The target was the bacterial CRISPR type III-B/RAMP module-associated protein Cmr5.

Target sequence: MKTRDQVRAERANALVTALKPETLEEYVGELRELPAMVVQSGIGPTLAFFKARSGPVRSTLYDHLSSWVCEIVFAEPKGDLLTLVMANPASKLMRAQEEALSLAAWLRRFAEARDPKARKS

Starting nanobody, numbered sequentially along the chain: QVQLQESGGGLVQAGGSLRLSCAASGHGIQYLAVGWFRQAPGKEREFVGAISGSSGSTSYADSVKDRFTISRDNAKNTVYLEMNNLKPEDTAVYYCAASVSGFNTRLTVSSVDYWGQGTQVTVSS

Predicted starting complex, target first:
Amino acid sequence: MKTRDQVRAERANALVTALKPETLEEYVGELRELPAMVVQSGIGPTLAFFKARSGPVRSTLYDHLSSWVCEIVFAEPKGDLLTLVMANPASKLMRAQEEALSLAAWLRRFAEARDPKARKS
Amino acid sequence: QVQLQESGGGLVQAGGSLRLSCAASGHGIQYLAVGWFRQAPGKEREFVGAISGSSGSTSYADSVKDRFTISRDNAKNTVYLEMNNLKPEDTAVYYCAASVSGFNTRLTVSSVDYWGQGTQVTVSS
Repeated sequence: MKTRDQVRAERANALVTALKPETLEEYVGELRELPAMVVQSGIGPTLAFFKARSGPVRSTLYDHLSSWVCEIVFAEPKGDLLTLVMANPASKLMRAQEEALSLAAWLRRFAEARDPKARKS
Repeated sequence: QVQLQESGGGLVQAGGSLRLSCAASGHGIQYLAVGWFRQAPGKEREFVGAISGSSGSTSYADSVKDRFTISRDNAKNTVYLEMNNLKPEDTAVYYCAASVSGFNTRLTVSSVDYWGQGTQVTVSS
């Protein structure tokens, strides 16, 4: 039986290993800023920022967080995280935030490990 | 690095059926959105359908809905396109496509990260 954190790490590793090497530096940069954005603005405005400020890296990061959290917190594997966060009570938002940040930490560690340039910046 | 190889194209009569395969290597398809685009002579490449690696859900273009079915076999790392009741307007080069997002099955040309080489499907009347 794997722990939740082990399953989370496996998902993060799989997601990162599919990324093209040239996107890793920008991907890490977005992940580096994510916790502060959530603290300052909350999970909802942070997700809206990622979804609205288009670009392939931000869209990919949004989808990585959305697919995991929708599945784990909301039991809605086909759902959209911003939509679910806006439609649910505060207790679910806190769990969604915690789970998103936990996955993001693993995503960052794996992305940094795969690109020496990302670690230097 | 993900590599995609299509197979199964060919000539088929209108009303017939054909199955295309897309074998992936370099990464497991369970964490990718994998699907199909097609390009007819003189036309732009258009979305046909895709399957999500994370949820297993599918999306299809309206023109092929109820005639085409996408499935996957994770053990073979392969995605299939079953095409039924084929029409001459289905004639095109069919491309396997993959996105690293894994969740969004409504792919666009710009959201695709990896392309196959294409396989020709010709439907005669």

All structures and effects described here came from a prediction model, not from measurement, and real binding may differ.

The first round changed the binder's tyrosine 31 to isoleucine, in CDR1, and tyrosine 114 to arginine, in CDR3. For this variant, predicted affinity fell far below that of the starting design, which remained the baseline. Tyr31 had rested against the target's helical Arg11 and Ala14, while Tyr114 had lain against Lys20 and hydrogen-bonded to the backbone of Ala18. With both rings gone, the model could not place the binder reliably, and this round alone could not apportion the blame.

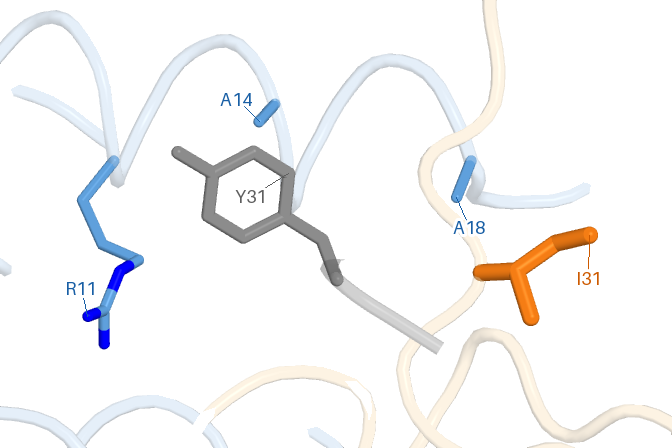
Tyrosine 31 to isoleucine, overlaid on the earlier pose near Arg11, Ala14 and Ala18, with the old side chain gray, the new one orange and target residues blue. Only one of the repeated predictions is pictured each time, with dashes for its possible hydrogen bonds; only those that persist from model to model count as bonds in the text.

As a result of changing tyrosine 31 to arginine in round two, much of the predicted affinity was lost. No dependable binding mode emerged. The flat ring had covered the target's Arg11 and Ala14, and a flexible, positive side chain was probably a poor substitute, particularly beside another arginine.

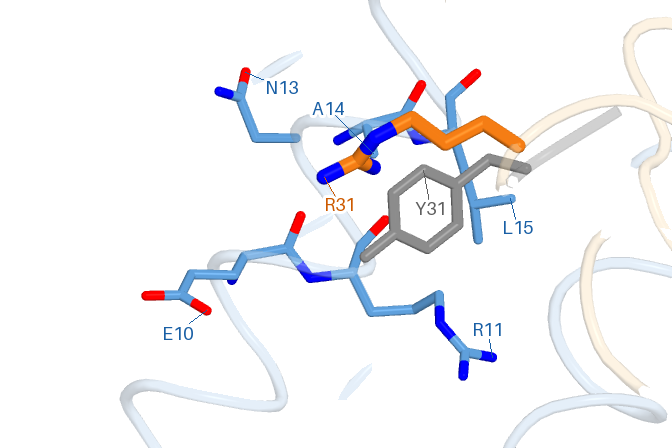
Tyrosine 31 to arginine, overlaid on the earlier pose near the target's Glu10, Arg11, Asn13, Ala14 and Leu15.

When round three changed tyrosine 114 to asparagine, predicted binding went down sharply. The binder's position became uncertain. Asparagine can form hydrogen bonds, but it was probably too short to reach the target's Ala18 backbone and lie along Lys20 as tyrosine had.

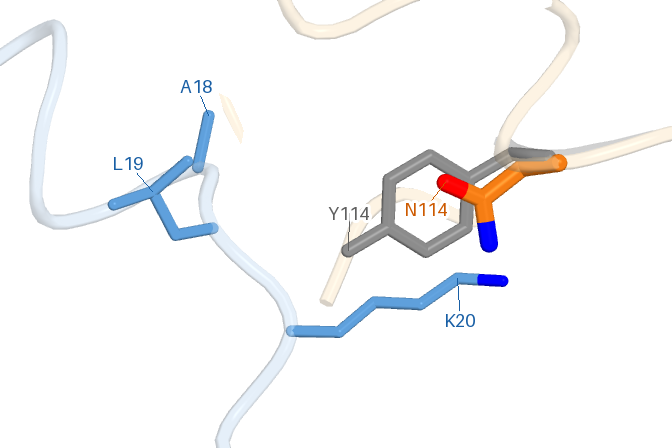
Tyrosine 114 to asparagine, overlaid on the earlier pose near the target's Ala18, Leu19 and Lys20.

Round four changed phenylalanine 103 to glutamine, in CDR3. For this variant, predicted affinity rose, and it became the baseline. The phenyl ring had touched the target's Ser67, Pro77, Lys78 and Gly79. Glutamine instead settled against Asp63, Ser66 and Ser67, with hydrogen bonds to Ser66 and the backbone of Gly79. This largely polar patch seemed better served by an amide than by a ring unable to pair with its polar groups.

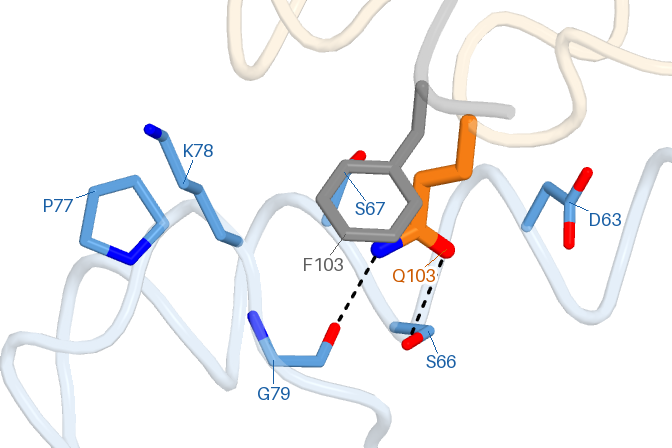
Phenylalanine 103 to glutamine, with the target's Asp63, Ser66, Ser67, Pro77, Lys78 and Gly79.

As a result of changing serine 101 to threonine, also in CDR3, round five brought a large loss of predicted affinity. Serine had sat against the target's Thr60 and Asp63, hydrogen-bonding to the latter, whereas the variant had no reliable placement. Threonine keeps the hydroxyl, so its added methyl group may have crowded the helix or constrained the binder's loop.

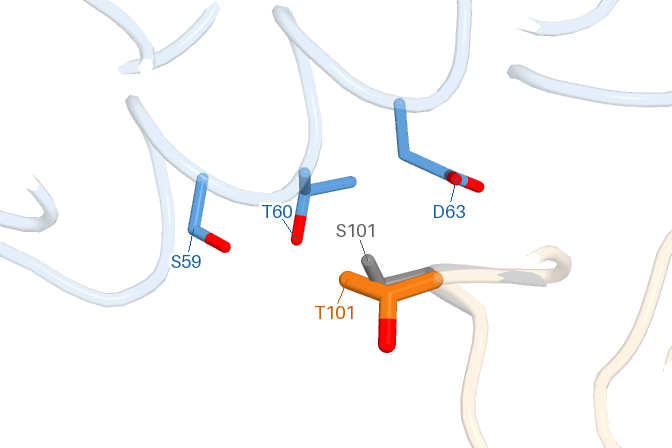
Serine 101 to threonine, with the target's Ser59, Thr60 and Asp63.

When round six changed serine 55 to aspartate, in CDR2, predicted binding went down steeply. Serine had leaned on Lys78 in a target loop. A salt bridge might have seemed likely, yet the model found no convincing complex. An exposed lysine often repays little of the cost of stripping water from a carboxylate, which may have been the difficulty here.

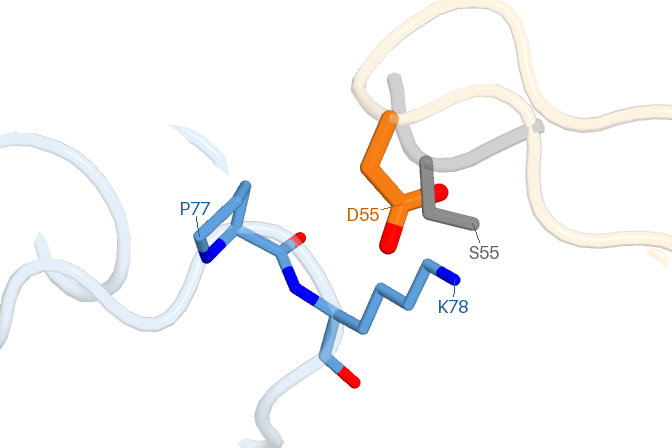
Serine 55 to aspartate, with the target's Pro77 and Lys78.

Round seven changed tyrosine 114 to tryptophan. For this variant, predicted affinity fell far below the baseline. The binding mode was again unresolved, so aromatic character alone was not enough. Tryptophan is bulkier and lacks the hydroxyl, which suggested that the site at the target's Ala18 and Lys20 needed tyrosine's particular shape and hydrogen-bonding reach.

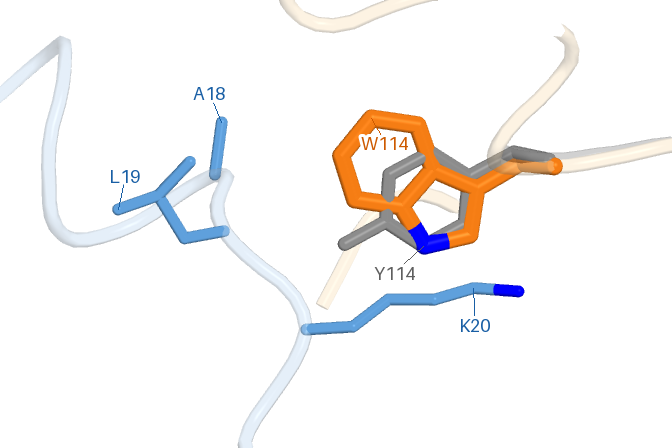
Tyrosine 114 to tryptophan, overlaid on the earlier pose near the target's Ala18, Leu19 and Lys20.

Round eight paired serine 55 to aspartate with asparagine 104 to aspartate, in CDR3. As a result, predicted affinity was heavily reduced. Ser55 had touched the target's Lys78 and Asn104 had only grazed Asp63, but the variant could not be positioned with any certainty. Asp104 might have repelled the target's Asp63, although Asp55 had already caused a large loss by itself.

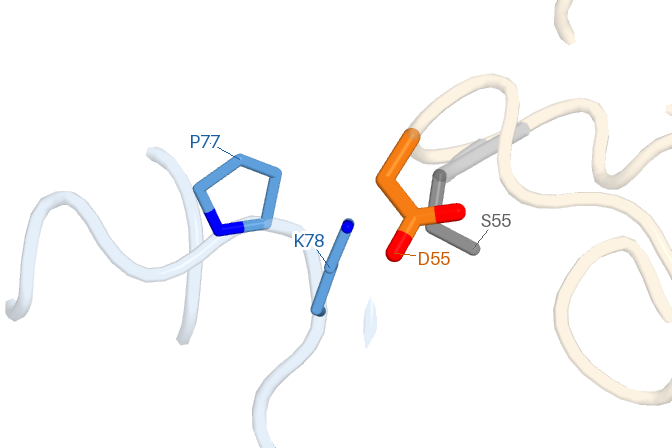
Serine 55 to aspartate, with the target's Pro77 and Lys78.

When round nine changed glutamine 30 to glutamate, in CDR1, and serine 54 to glutamine, in CDR2, predicted binding went up, and both were carried into the baseline. Residue 30 made no lasting target contact in either form. Ser54 had only brushed the target's Ser67 and Pro77, whereas the longer Gln54 lay against Ser67 and hydrogen-bonded to its side chain, its backbone and Glu71.

Elsewhere, the binder's Val100 gained contact with the target's Thr60, and Ser101 switched its hydrogen bond from Asp63 to Thr60. The new bonds from Gln54 offered a plausible explanation for the gain, but neither substitution was tested alone.

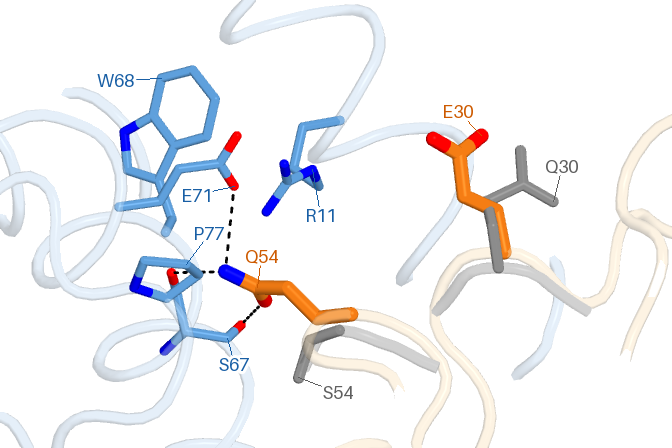
Serine 54 to glutamine and glutamine 30 to glutamate, with the target's Arg11, Ser67, Trp68, Glu71 and Pro77.

Round ten changed serine 55 to phenylalanine. For this variant, predicted affinity stayed about level, and the baseline was kept. Serine had touched only the target's Lys78, while the ring also reached Pro77 and Glu71. The wider contact brought no clear benefit, perhaps because covering the charged Glu71 offset favorable packing on the proline.

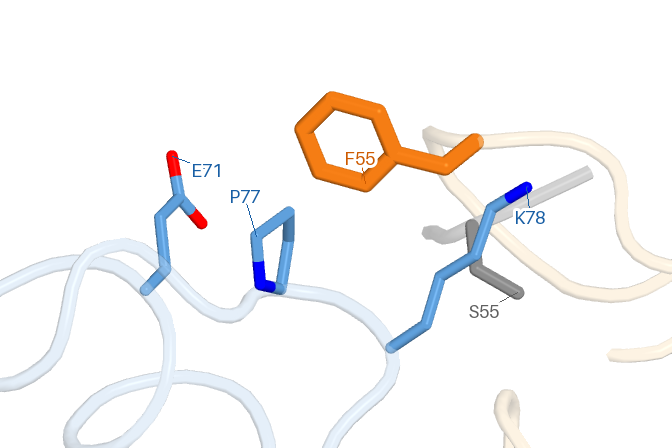
Serine 55 to phenylalanine, with the target's Glu71, Pro77 and Lys78.

As a result of changing glutamine 103 to valine in round eleven, predicted affinity was lost. In this baseline, Gln103 lay against the target's Asp63 and Ser67 and bonded to Asp63 through its own backbone. Valine kept only the packing on Asp63, and the binder's Val100 and Ser101 both lost touch with Thr60. A short, branched, nonpolar side chain apparently suited this polar surface poorly and shifted the neighboring loop residues.

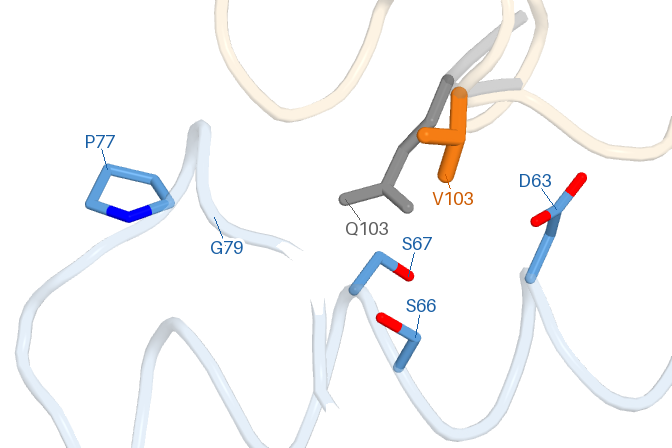
Glutamine 103 to valine, with the target's Asp63, Ser66, Ser67, Pro77 and Gly79.

When round twelve applied serine 101 to threonine to the newer baseline, predicted binding went down, though less severely than in round five. Threonine preserved serine's hydrogen bond to the target's Thr60 and its contact with Asp63. The visible loss was next door, where the binder's Val100 no longer touched Thr60, consistent with the extra methyl nudging a closely fitted loop.

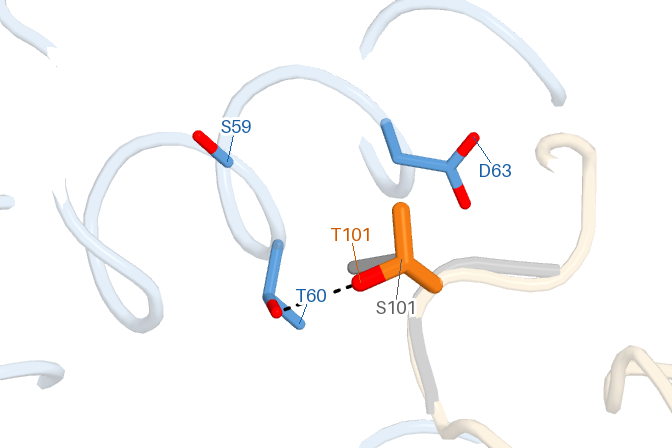
Serine 101 to threonine, with the target's Ser59, Thr60 and Asp63.

Round thirteen changed glutamine 54 to leucine and asparagine 104 to glycine. For this variant, predicted affinity fell a long way. Leucine still touched the target's Ser67 but could not reproduce glutamine's hydrogen bonds to Ser67 and Glu71, and glycine gave up a marginal contact with Asp63. The binder also lost a hydrogen bond from Tyr31 to Arg11 and the contacts of Val100 and Ser101 with Thr60. Removing the amide at 54 was a likely cause, but glycine could also have loosened CDR3.

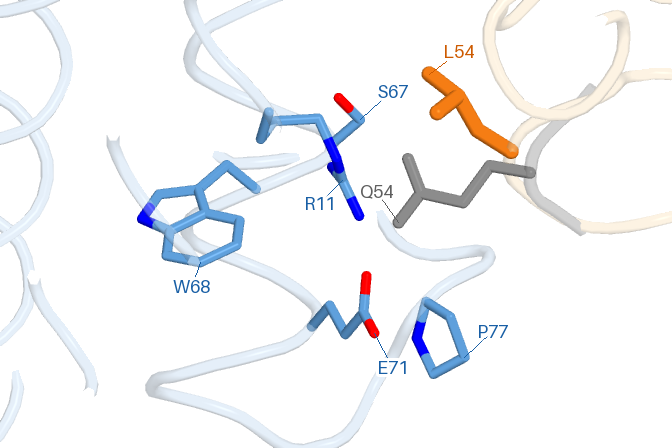
Glutamine 54 to leucine, with the target's Arg11, Ser67, Trp68, Glu71 and Pro77.

As a result of changing serine 55 to valine in round fourteen, predicted affinity was gained, and the variant became the baseline. Valine kept the contact with the target's Lys78 and added Pro77, without extending to Glu71 as phenylalanine had. A compact hydrophobic group seemed to match the proline ring and the hydrocarbon stem of the lysine.

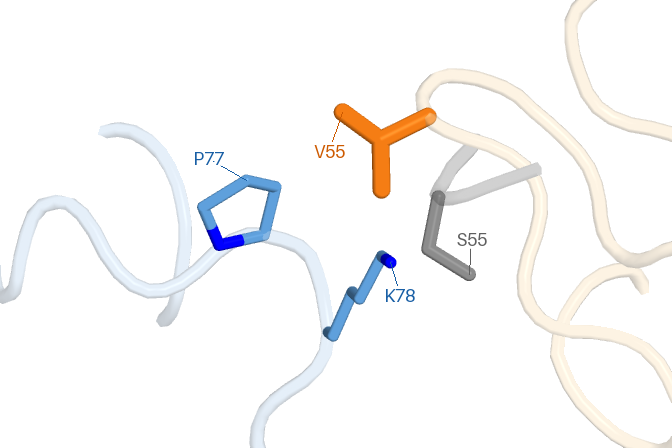
Serine 55 to valine, with the target's Pro77 and Lys78.

When round fifteen changed valine 100 to isoleucine, in CDR3, predicted binding went down drastically. Valine had nestled among the target's Ala18, Leu19 and Thr60, with its backbone hydrogen-bonded to His64. One extra carbon left the model without a trustworthy complex, suggesting that valine already filled the available space.

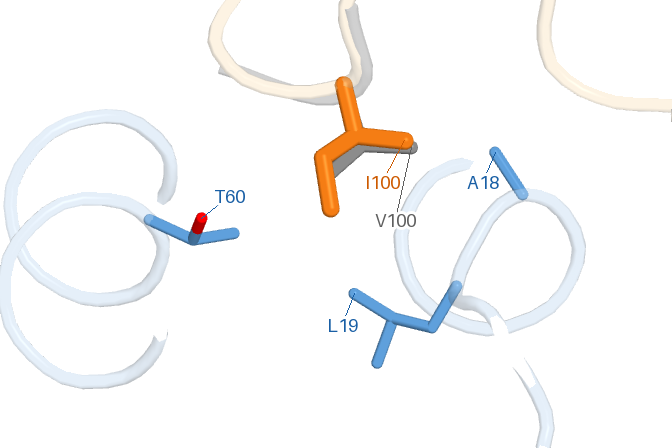
Valine 100 to isoleucine, with the target's Ala18, Leu19 and Thr60.

Round sixteen changed valine 55 to aspartate. For this variant, predicted affinity fell far below the baseline, which was retained. Aspartate touched the target's Lys78 without forming a salt bridge, and the Pro77 contact disappeared. The binder's Gln103 gained hydrogen bonds to the backbones of Ser67 and Gly79, but His27 lost its packing on Ala14, and Gly102 and Gln103 lost their backbone bonds to Asp63. As in round six, a negative charge here appeared to unsettle the wider interface.

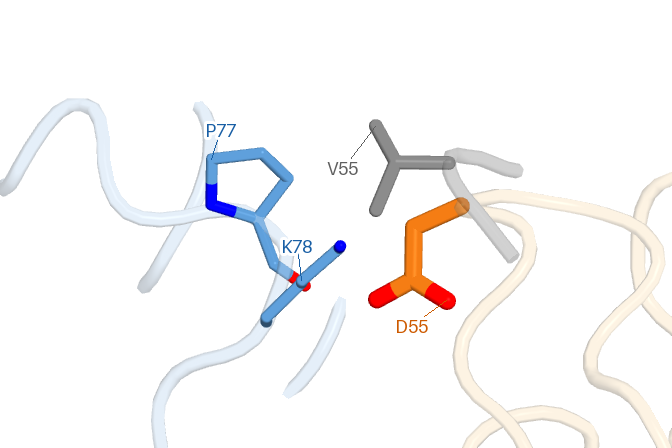
Valine 55 to aspartate, with the target's Pro77 and Lys78.

The best design was the one from round fourteen, carrying glutamine 30 to glutamate, serine 54 to glutamine, serine 55 to valine and phenylalanine 103 to glutamine. It was predicted to bind far better than the starting nanobody, with a confidently modelled interface.

Final sequence: QVQLQESGGGLVQAGGSLRLSCAASGHGIEYLAVGWFRQAPGKEREFVGAISGQVGSTSYADSVKDRFTISRDNAKNTVYLEMNNLKPEDTAVYYCAASVSGQNTRLTVSSVDYWGQGTQVTVSS

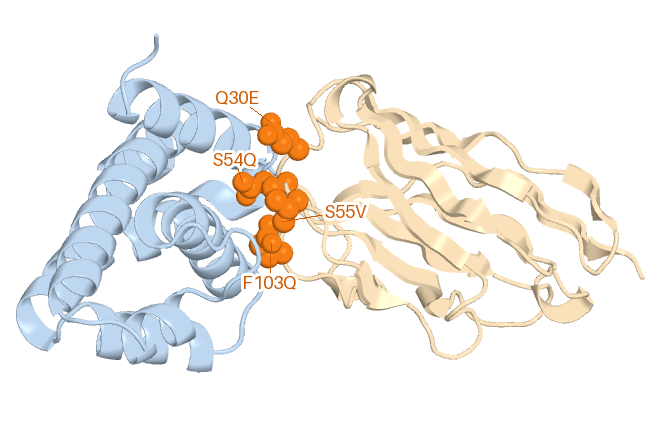
The final complex, with the target pale blue, the binder pale orange and the side chains that differ from the start as orange spheres.

Taken together, the predictions favored a tyrosine at each of two binder positions: Tyr31 against the target's Arg11, Ala14 and Leu15, and Tyr114 against Ala18 and Lys20. In CDR3 they favored small, closely fitted residues, with Val100 among Ala18, Leu19 and Thr60, and Ser101 bonded to Thr60. The binder's His27, bonded to Ala14 and Thr17, and the backbone bonds from Gly102 to Asp63 and Asp113 to Lys20 also supported the modelled interface, although those positions were never varied.

On the target's polar helical face around Asp63, Ser67 and Glu71, the predictions favored glutamine at binder position 103 and, less certainly, at 54. Beside the target's Pro77 and Lys78, they favored a small hydrophobic residue at 55, where phenylalanine added nothing. The changes to avoid, by these predictions, were replacing either tyrosine, enlarging residue 100 or 101 by even one carbon, putting nonpolar side chains on the polar face, and placing aspartate at 55 on the strength of a nearby lysine.